# Designing a nanobody against an MmcQ/YjbR family protein

The target is a bacterial MmcQ/YjbR family DNA-binding protein.

Target sequence: MDLERARRFALSLPEAAEAPHFNYTSFRVAGKIFATAPPEGTHLHVFVDEEQREAALAIEPGFLEKLHWGKQVLGLRVTLAKAKPKFVESLLRQAWARKAPKRLL

Starting nanobody, numbered sequentially along the chain: QVQLVESGGGLVQAGGSLRLSCAASGSIENALFTGWYRQAPGKQRELVAAIVVDGTIYYADSVKGRFTLSRDNAKNTVYLQMNSLKPEDTAVYYCNVWALKTYWGQGTQVTVSS

Folding the sequences together gives this model.
Amino acid sequence: MDLERARRFALSLPEAAEAPHFNYTSFRVAGKIFATAPPEGTHLHVFVDEEQREAALAIEPGFLEKLHWGKQVLGLRVTLAKAKPKFVESLLRQAWARKAPKRLL
Amino acid sequence: QVQLVESGGGLVQAGGSLRLSCAASGSIENALFTGWYRQAPGKQRELVAAIVVDGTIYYADSVKGRFTLSRDNAKNTVYLQMNSLKPEDTAVYYCNVWALKTYWGQGTQVTVSS
Repeated sequence: MDLERARRFALSLPEAAEAPHFNYTSFRVAGKIFATAPPEGTHLHVFVDEEQREAALAIEPGFLEKLHWGKQVLGLRVTLAKAKPKFVESLLRQAWARKAPKRLL
Repeated sequence: QVQLVESGGGLVQAGGSLRLSCAASGSIENALFTGWYRQAPGKQRELVAAIVVDGTIYYADSVKGRFTLSRDNAKNTVYLQMNSLKPEDTAVYYCNVWALKTYWGQGTQVTVSS
């Protein structure tokens, strides 16, 4: 898949918004980031919890890796060119749901 | 709100078979993930098998060829057929569903004697 498909799906989620985050694009709900994209357009960063991350890595190691921030692992790094679109879209929905207000769930 | 009820656990001799069931109180067809984890005493919980929304079925290497995951959408039920059971398969088995919320069953004990 490509970044534009991921972007369209992220923005299709209730009250999702796009905003700059340093040199990355961010996708937010209620001001909270659930995903980011580096400027090269080759990768997507999706902020799921630890259990979701480990399961996704076991299932689809071909296009997923841990997203590191210093010593912390914040989520998943997606290689978009290799990614299965429905899997990534479902990860985006999970990440959005972790940040969304209860009224949207 | 989805409730998950596991059944089918028990005591079995090595080489034997068990079939686990997980009945959901509502539709789970749109879940990212529907599947089974297991946790042995003193160990971290591990993913055993899953059906994901894109149709992929995942099995842990330790169970490939022995376990079969299936789903009956009309009954909102997921099954884990466990054949050629080994003592190392002994664990509490948990049904798990990732929808907008993450749902867990209460767990069902599987004990495999040598």

All structures and outcomes here are computed predictions, plausible but untested by experiment.

## The CDR loops along the target's helices

The first candidate changes the nanobody's aspartate 54 to valine and ranks about the same as the start, so it is set aside. In CDR2, Asp54 sits near the target's Glu60, another negative charge, whereas valine rests against the target's Lys86. Removing a likely repulsion brings no clear benefit here.

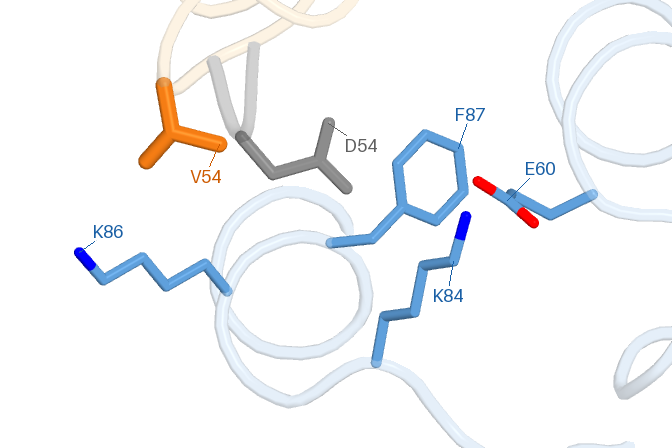
Aspartate 54 to valine, with the old side chain in gray, the new one in orange, and target Glu60, Lys84, Lys86 and Phe87 in blue. Throughout, dashed lines are the polar contacts of just the one model drawn; the discussion ignores those that don't recur across predictions.

Mutating alanine 99 to valine in CDR3 leaves predicted affinity essentially unchanged, and alanine stays. Both residues hydrogen bond to the target's Gln94 through their backbone, an interaction that needs no extra side-chain carbons.

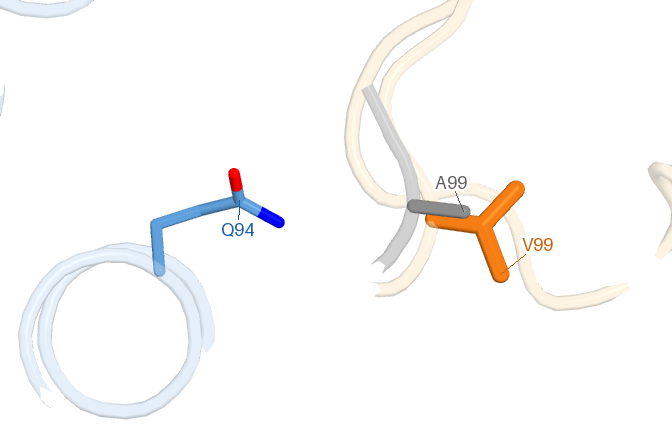
Alanine 99 to valine, beside target Gln94.

The next candidate combines leucine 32 to asparagine, valine 52 to methionine and tyrosine 58 to tryptophan. It ranks about level with the start and is not kept. In CDR1, position 32 still touches target Ser90 but lets go of Gln94, which gains a hydrogen bond from the binder's Thr102. The larger CDR2 residues reach no new target partners: Met52 meets Ile59 and Phe87, and Trp58 meets Ala58 and Ile59.

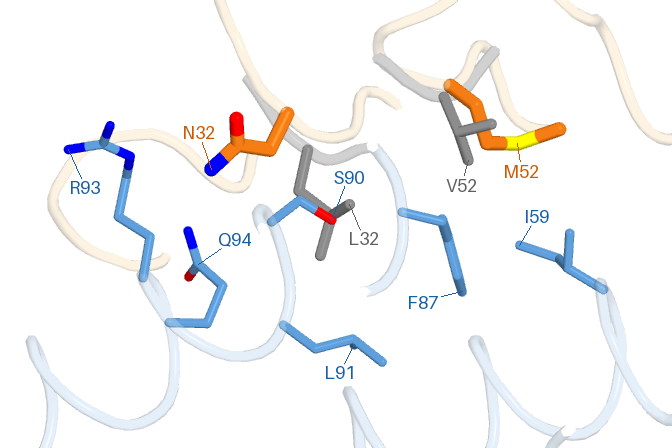
Leucine 32 to asparagine and valine 52 to methionine, with target Ile59, Phe87, Ser90 and Gln94.

Changing phenylalanine 33 to isoleucine is predicted to strengthen binding, making this the best design so far. This CDR1 position leans on the target's Ile59 both before and after. A smaller, branched hydrophobic side chain may fit there more comfortably than a ring, though the contacts alone do not explain the gain.

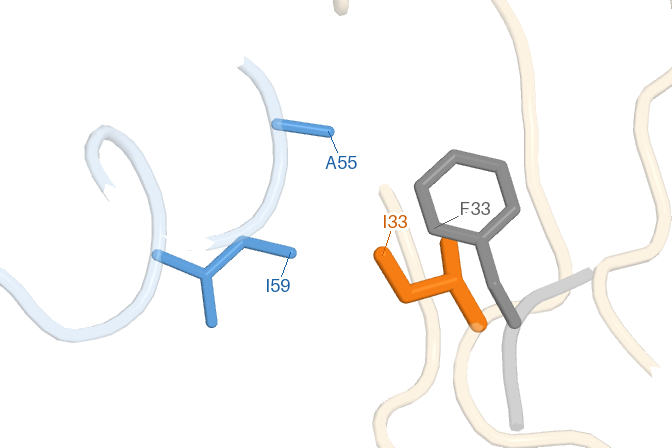
Phenylalanine 33 to isoleucine, near target Ala55 and Ile59.

## CDR3 between the target's Gln52 and Gln94

With Ile33 in place, a candidate changes valine 52 to methionine, tyrosine 58 to phenylalanine and tryptophan 98 to leucine. It ranks worse and is dropped. Met52 adds a contact with target Glu60, but Phe58 loses target Ala58, and Leu98 keeps target Gln52 while losing Gln94. The framework's Trp104 also parts from target Glu51. These losses may outweigh the gains, but no one mutation can be blamed.

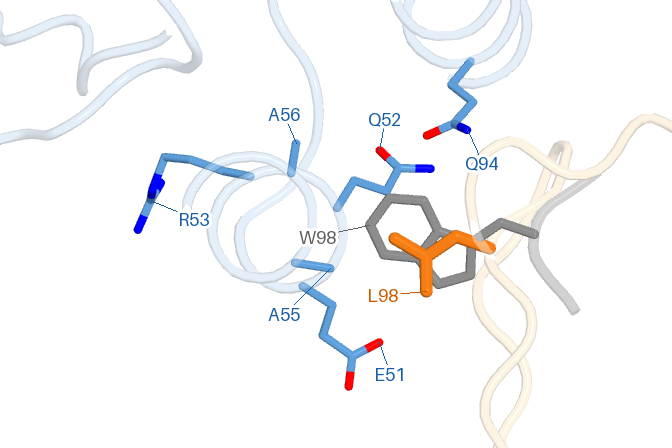
Tryptophan 98 to leucine, with target Glu51, Gln52 and Gln94.

On its own, tryptophan 98 to leucine ranks far better and joins Ile33 in the best design so far. Tryptophan lies against the target's Gln52 and Gln94, while leucine only grazes them. The new contacts appear elsewhere: binder Asn30 reaches target Arg93, and binder Val53 meets target Phe87 and Ser90, although CDR1 gives up some other packing. Removing the bulky ring may let the loops settle more favorably, a benefit that the accompanying CDR2 mutations apparently override in the previous candidate.

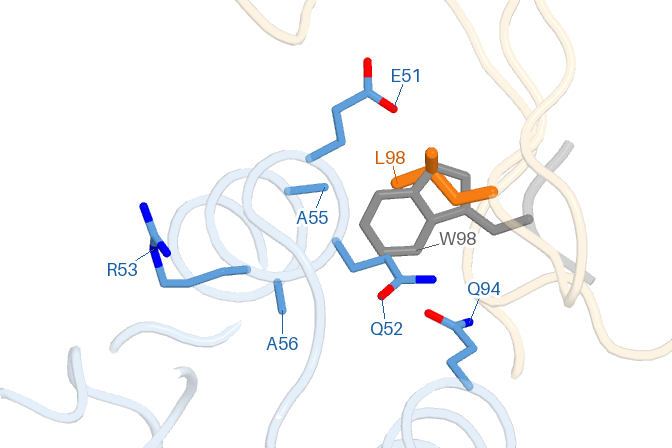
Tryptophan 98 to leucine, among target Glu51, Gln52, Ala55 and Gln94.

## The loops facing the target's Phe87 helix

Next, alanine 31 to methionine, aspartate 54 to serine and alanine 99 to leucine go in together. Predicted affinity decreases sharply, and none is kept. Neither Met31 nor Ser54 finds a lasting partner, while Leu99 lies against target Ser90, Arg93 and Gln94. The nanobody shifts position, and its Leu32 comes away from target Phe87, Leu91 and Gln94. Losing that largely hydrophobic contact is a plausible cost.

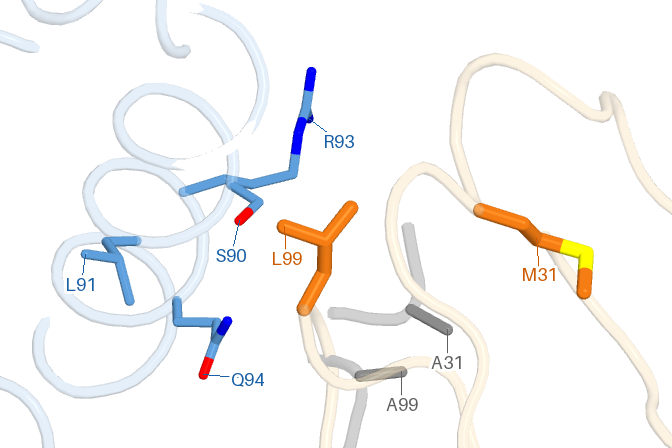
Alanine 99 to leucine and alanine 31 to methionine, with target Ser90, Leu91, Arg93 and Gln94.

A candidate carrying asparagine 30 to threonine, leucine 32 to threonine and tyrosine 58 to arginine is predicted to bind much more weakly, and is discarded. Thr30 loses target Arg93. Thr32 hydrogen bonds to target Ser90 and Gln94 but no longer reaches Leu91. Arg58 forms a salt bridge with target Glu60, yet also approaches the target's positive Lys84, and the framework's Arg45 loses its salt bridge to target Glu51. The new polar bonds, which compete with water, seem not to repay these costs.

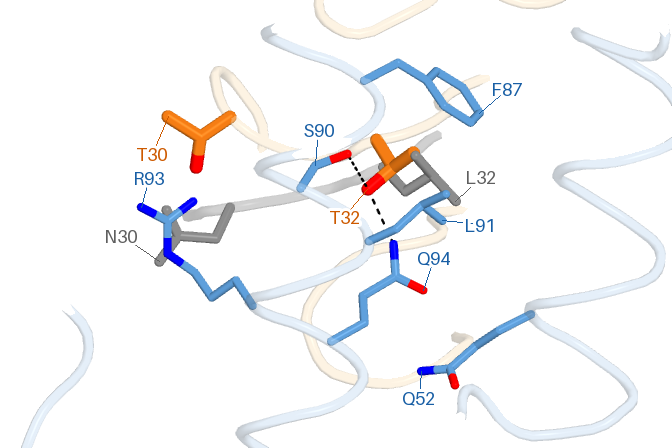
Leucine 32 to threonine and asparagine 30 to threonine, with target Phe87, Ser90, Leu91, Arg93 and Gln94.

Combining isoleucine 33 to tyrosine, leucine 98 to proline and threonine 102 to arginine ranks worse, so the best design so far stands. Tyr33 makes fuller contact than isoleucine, touching target Ile59 and Phe87, and Arg102 pairs with target Glu51, while Pro98 only skims the surface. The binder also moves, pulling its Leu32 off target Leu91 and Gln94, which may outweigh the local gains.

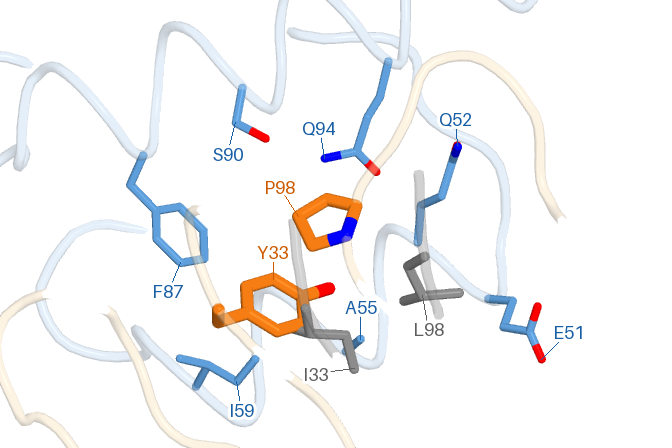
Isoleucine 33 to tyrosine and leucine 98 to proline, with target Ile59, Phe87, Ser90 and Gln94.

Aspartate 54 to valine, now tested alongside Ile33 and Leu98, ranks far worse and is not adopted. Valine trades the charge clash with target Glu60 for packing against Lys86 and Phe87, while binder Asn30 loses target Arg93. The contacts do not readily explain so large a drop. The same mutation is neutral in the starting design, so its effect evidently depends on the surrounding sequence.

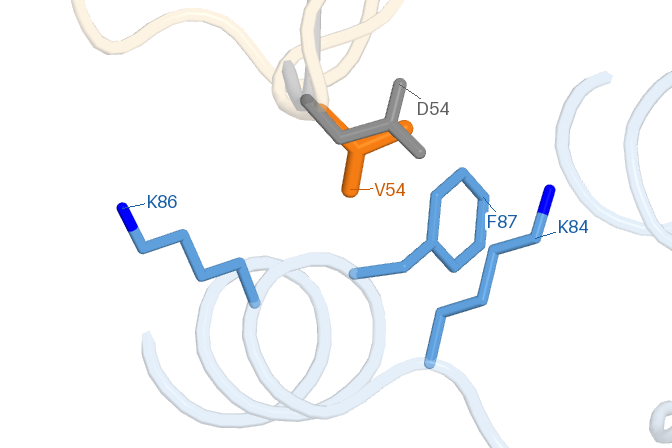
Aspartate 54 to valine, beside target Lys84, Lys86 and Phe87.

## Around the target's Arg93 and Gln94

Mutating alanine 99 to leucine alone is predicted to weaken binding greatly, and alanine is retained. Both side chains only brush the target's Gln94, so the added bulk earns little. Meanwhile, the binder's Asn30, Leu32 and Arg45 lose their respective contacts with target Arg93, Gln94 and Glu51. Valine is tolerated here in the starting design, but leucine may be large enough to unsettle the interface.

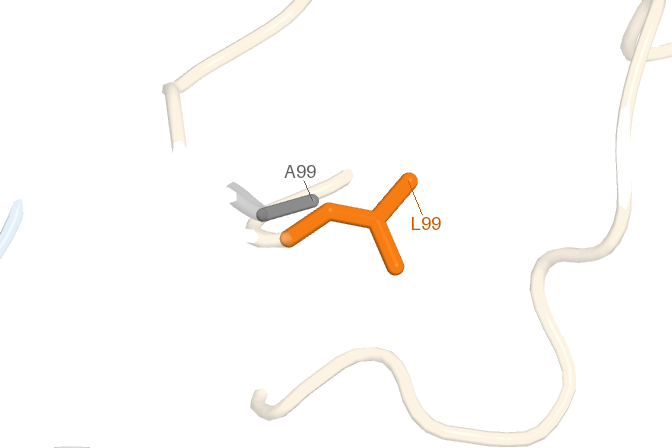
Alanine 99 to leucine, with no target residue near enough to draw.

With leucine 100 to glycine, predicted affinity falls steeply, so leucine stays. Its side chain stretches from CDR3 across the target's Arg93, Gln94 and Ala97, whereas glycine offers only a backbone hydrogen bond to Gln94. Even polar residues have carbon-rich stems that a leucine can cover. Glycine probably forfeits that burial and may also loosen the loop.

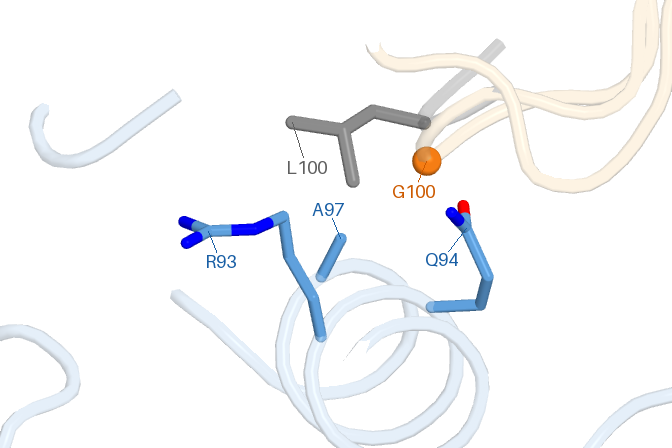
Leucine 100 to glycine, with target Arg93, Gln94 and Ala97.

Another candidate changes asparagine 30 to aspartate, aspartate 54 to serine and leucine 98 to alanine. It ranks far worse and is set aside. Despite its complementary charge, Asp30 does not hold target Arg93 as asparagine does, and Ser54 and Ala98 make only glancing contacts. The binder's Val53 also leaves target Phe87 and Ser90. That lost packing may matter, though the mutations' separate effects are unknown.

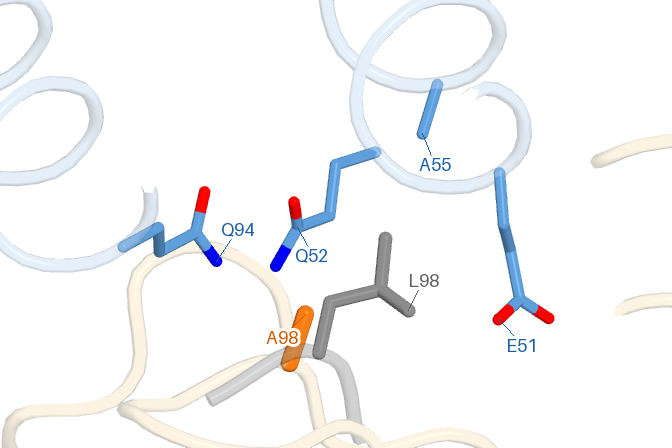
Leucine 98 to alanine, with target Glu51, Gln52, Ala55 and Gln94.

Changing only leucine 32 to aspartate gives a design predicted to bind far more weakly, and leucine is kept. Aspartate touches target Ser90 and forms a salt bridge with Arg93, but abandons leucine's contacts with Phe87, Leu91 and Gln94. A charged group is costly to bury against nonpolar side chains, and the salt bridge appears to be a poor substitute for covering them.

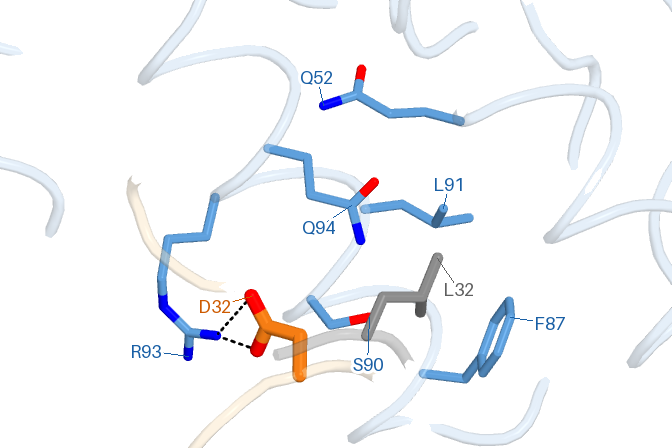
Leucine 32 to aspartate, with target Phe87, Ser90, Leu91, Arg93 and Gln94.

## CDR2 near the target's Ile59, Glu60 and Phe87

Valine 52 to serine, aspartate 54 to valine and lysine 101 to leucine are introduced together. Predicted affinity increases, and all three enter the best design so far. The smaller Ser52 still touches target Ile59 and Phe87. Val54 sheds the repulsion from target Glu60 and lies against Lys84, Lys86 and Phe87, while position 101 has no stable target partner before or after.

Elsewhere, binder Ile33 gains target Ala55 and Ala56, although binder Asn30 loses target Arg93. Since Val54 alone ranks far worse on the same background, the gain appears to need Ser52, Leu101 or both. Perhaps serine makes room for CDR2 to sit differently, but no candidate isolates it.

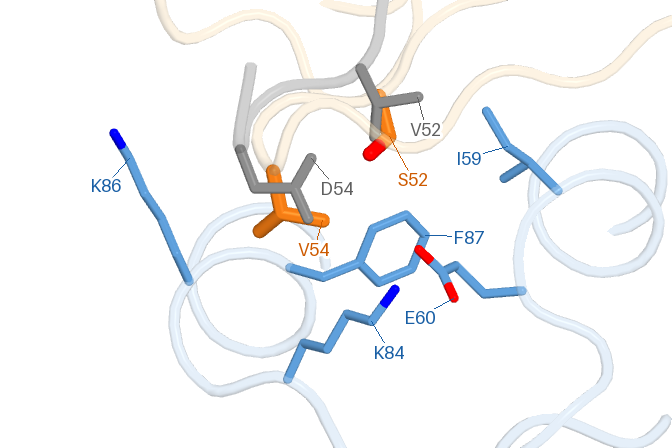
Aspartate 54 to valine and valine 52 to serine, with target Ile59, Glu60, Lys84, Lys86 and Phe87.

From that design, a candidate changes leucine 32 to aspartate, serine 52 to aspartate and threonine 102 to lysine. It ranks worse and is not carried forward. Asp32 again exchanges target Phe87 and Leu91 for a salt bridge with Arg93, and Asp52 puts a negative charge near target Glu60. Lys102 replaces a hydrogen bond to target Arg98 with salt bridges to Asp49 and Glu51. The added charge pairs seem unable to offset the lost packing and new repulsion.

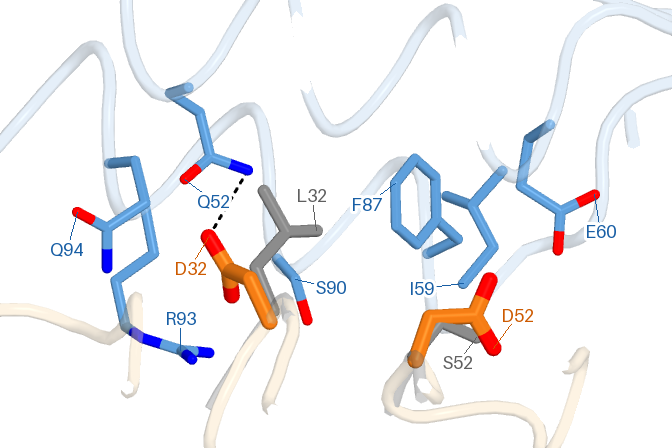
Leucine 32 to aspartate and serine 52 to aspartate, with target Ile59, Glu60, Phe87 and Arg93.

## The interface as a whole

The best design overall carries phenylalanine 33 to isoleucine, valine 52 to serine, aspartate 54 to valine, tryptophan 98 to leucine and lysine 101 to leucine. It ranks far better than the start, and its interface is predicted with confidence.

Final nanobody: QVQLVESGGGLVQAGGSLRLSCAASGSIENALITGWYRQAPGKQRELVAAISVVGTIYYADSVKGRFTLSRDNAKNTVYLQMNSLKPEDTAVYYCNVLALLTYWGQGTQVTVSS

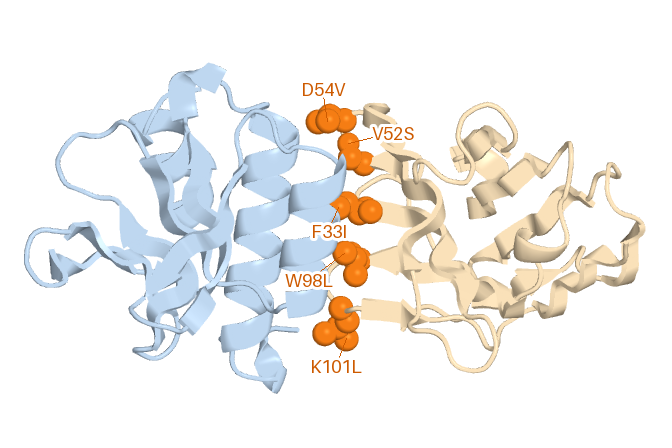
The final complex, with the target in pale blue, the binder in pale orange and side chains that differ from the start as orange spheres.

The predictions favor a binder that covers the target's helices with mostly hydrophobic side chains of moderate size. Leucine suits position 32, against target Phe87 and Leu91, and position 100, against target Arg93, Trp96 and Ala97. Isoleucine 33, over target Ala55, Ala56, Ile59 and Phe87, and leucine 98, beside target Gln52, both rank above the aromatic residues they replace. Position 99 is best left small, since its backbone supplies the hydrogen bond to target Gln94.

In CDR2, the favored arrangement gathers Ser52, Val53 and Val54 around target Phe87, with Tyr58 on target Ala58 and Ile59. Val54 is favored only in the company of Ser52 and Leu101. Polar contacts complete the modelled interface, with binder Thr56 hydrogen bonding to target Glu60 and Lys84, and binder Thr102 to target Arg98.

The predictions argue against trading Leu32's packing for a salt bridge, stripping the side chain from position 100, or putting leucine at 99. They also favor retesting a mutation whenever the rest of the binder changes, because the same side chain can fare very differently in a new setting.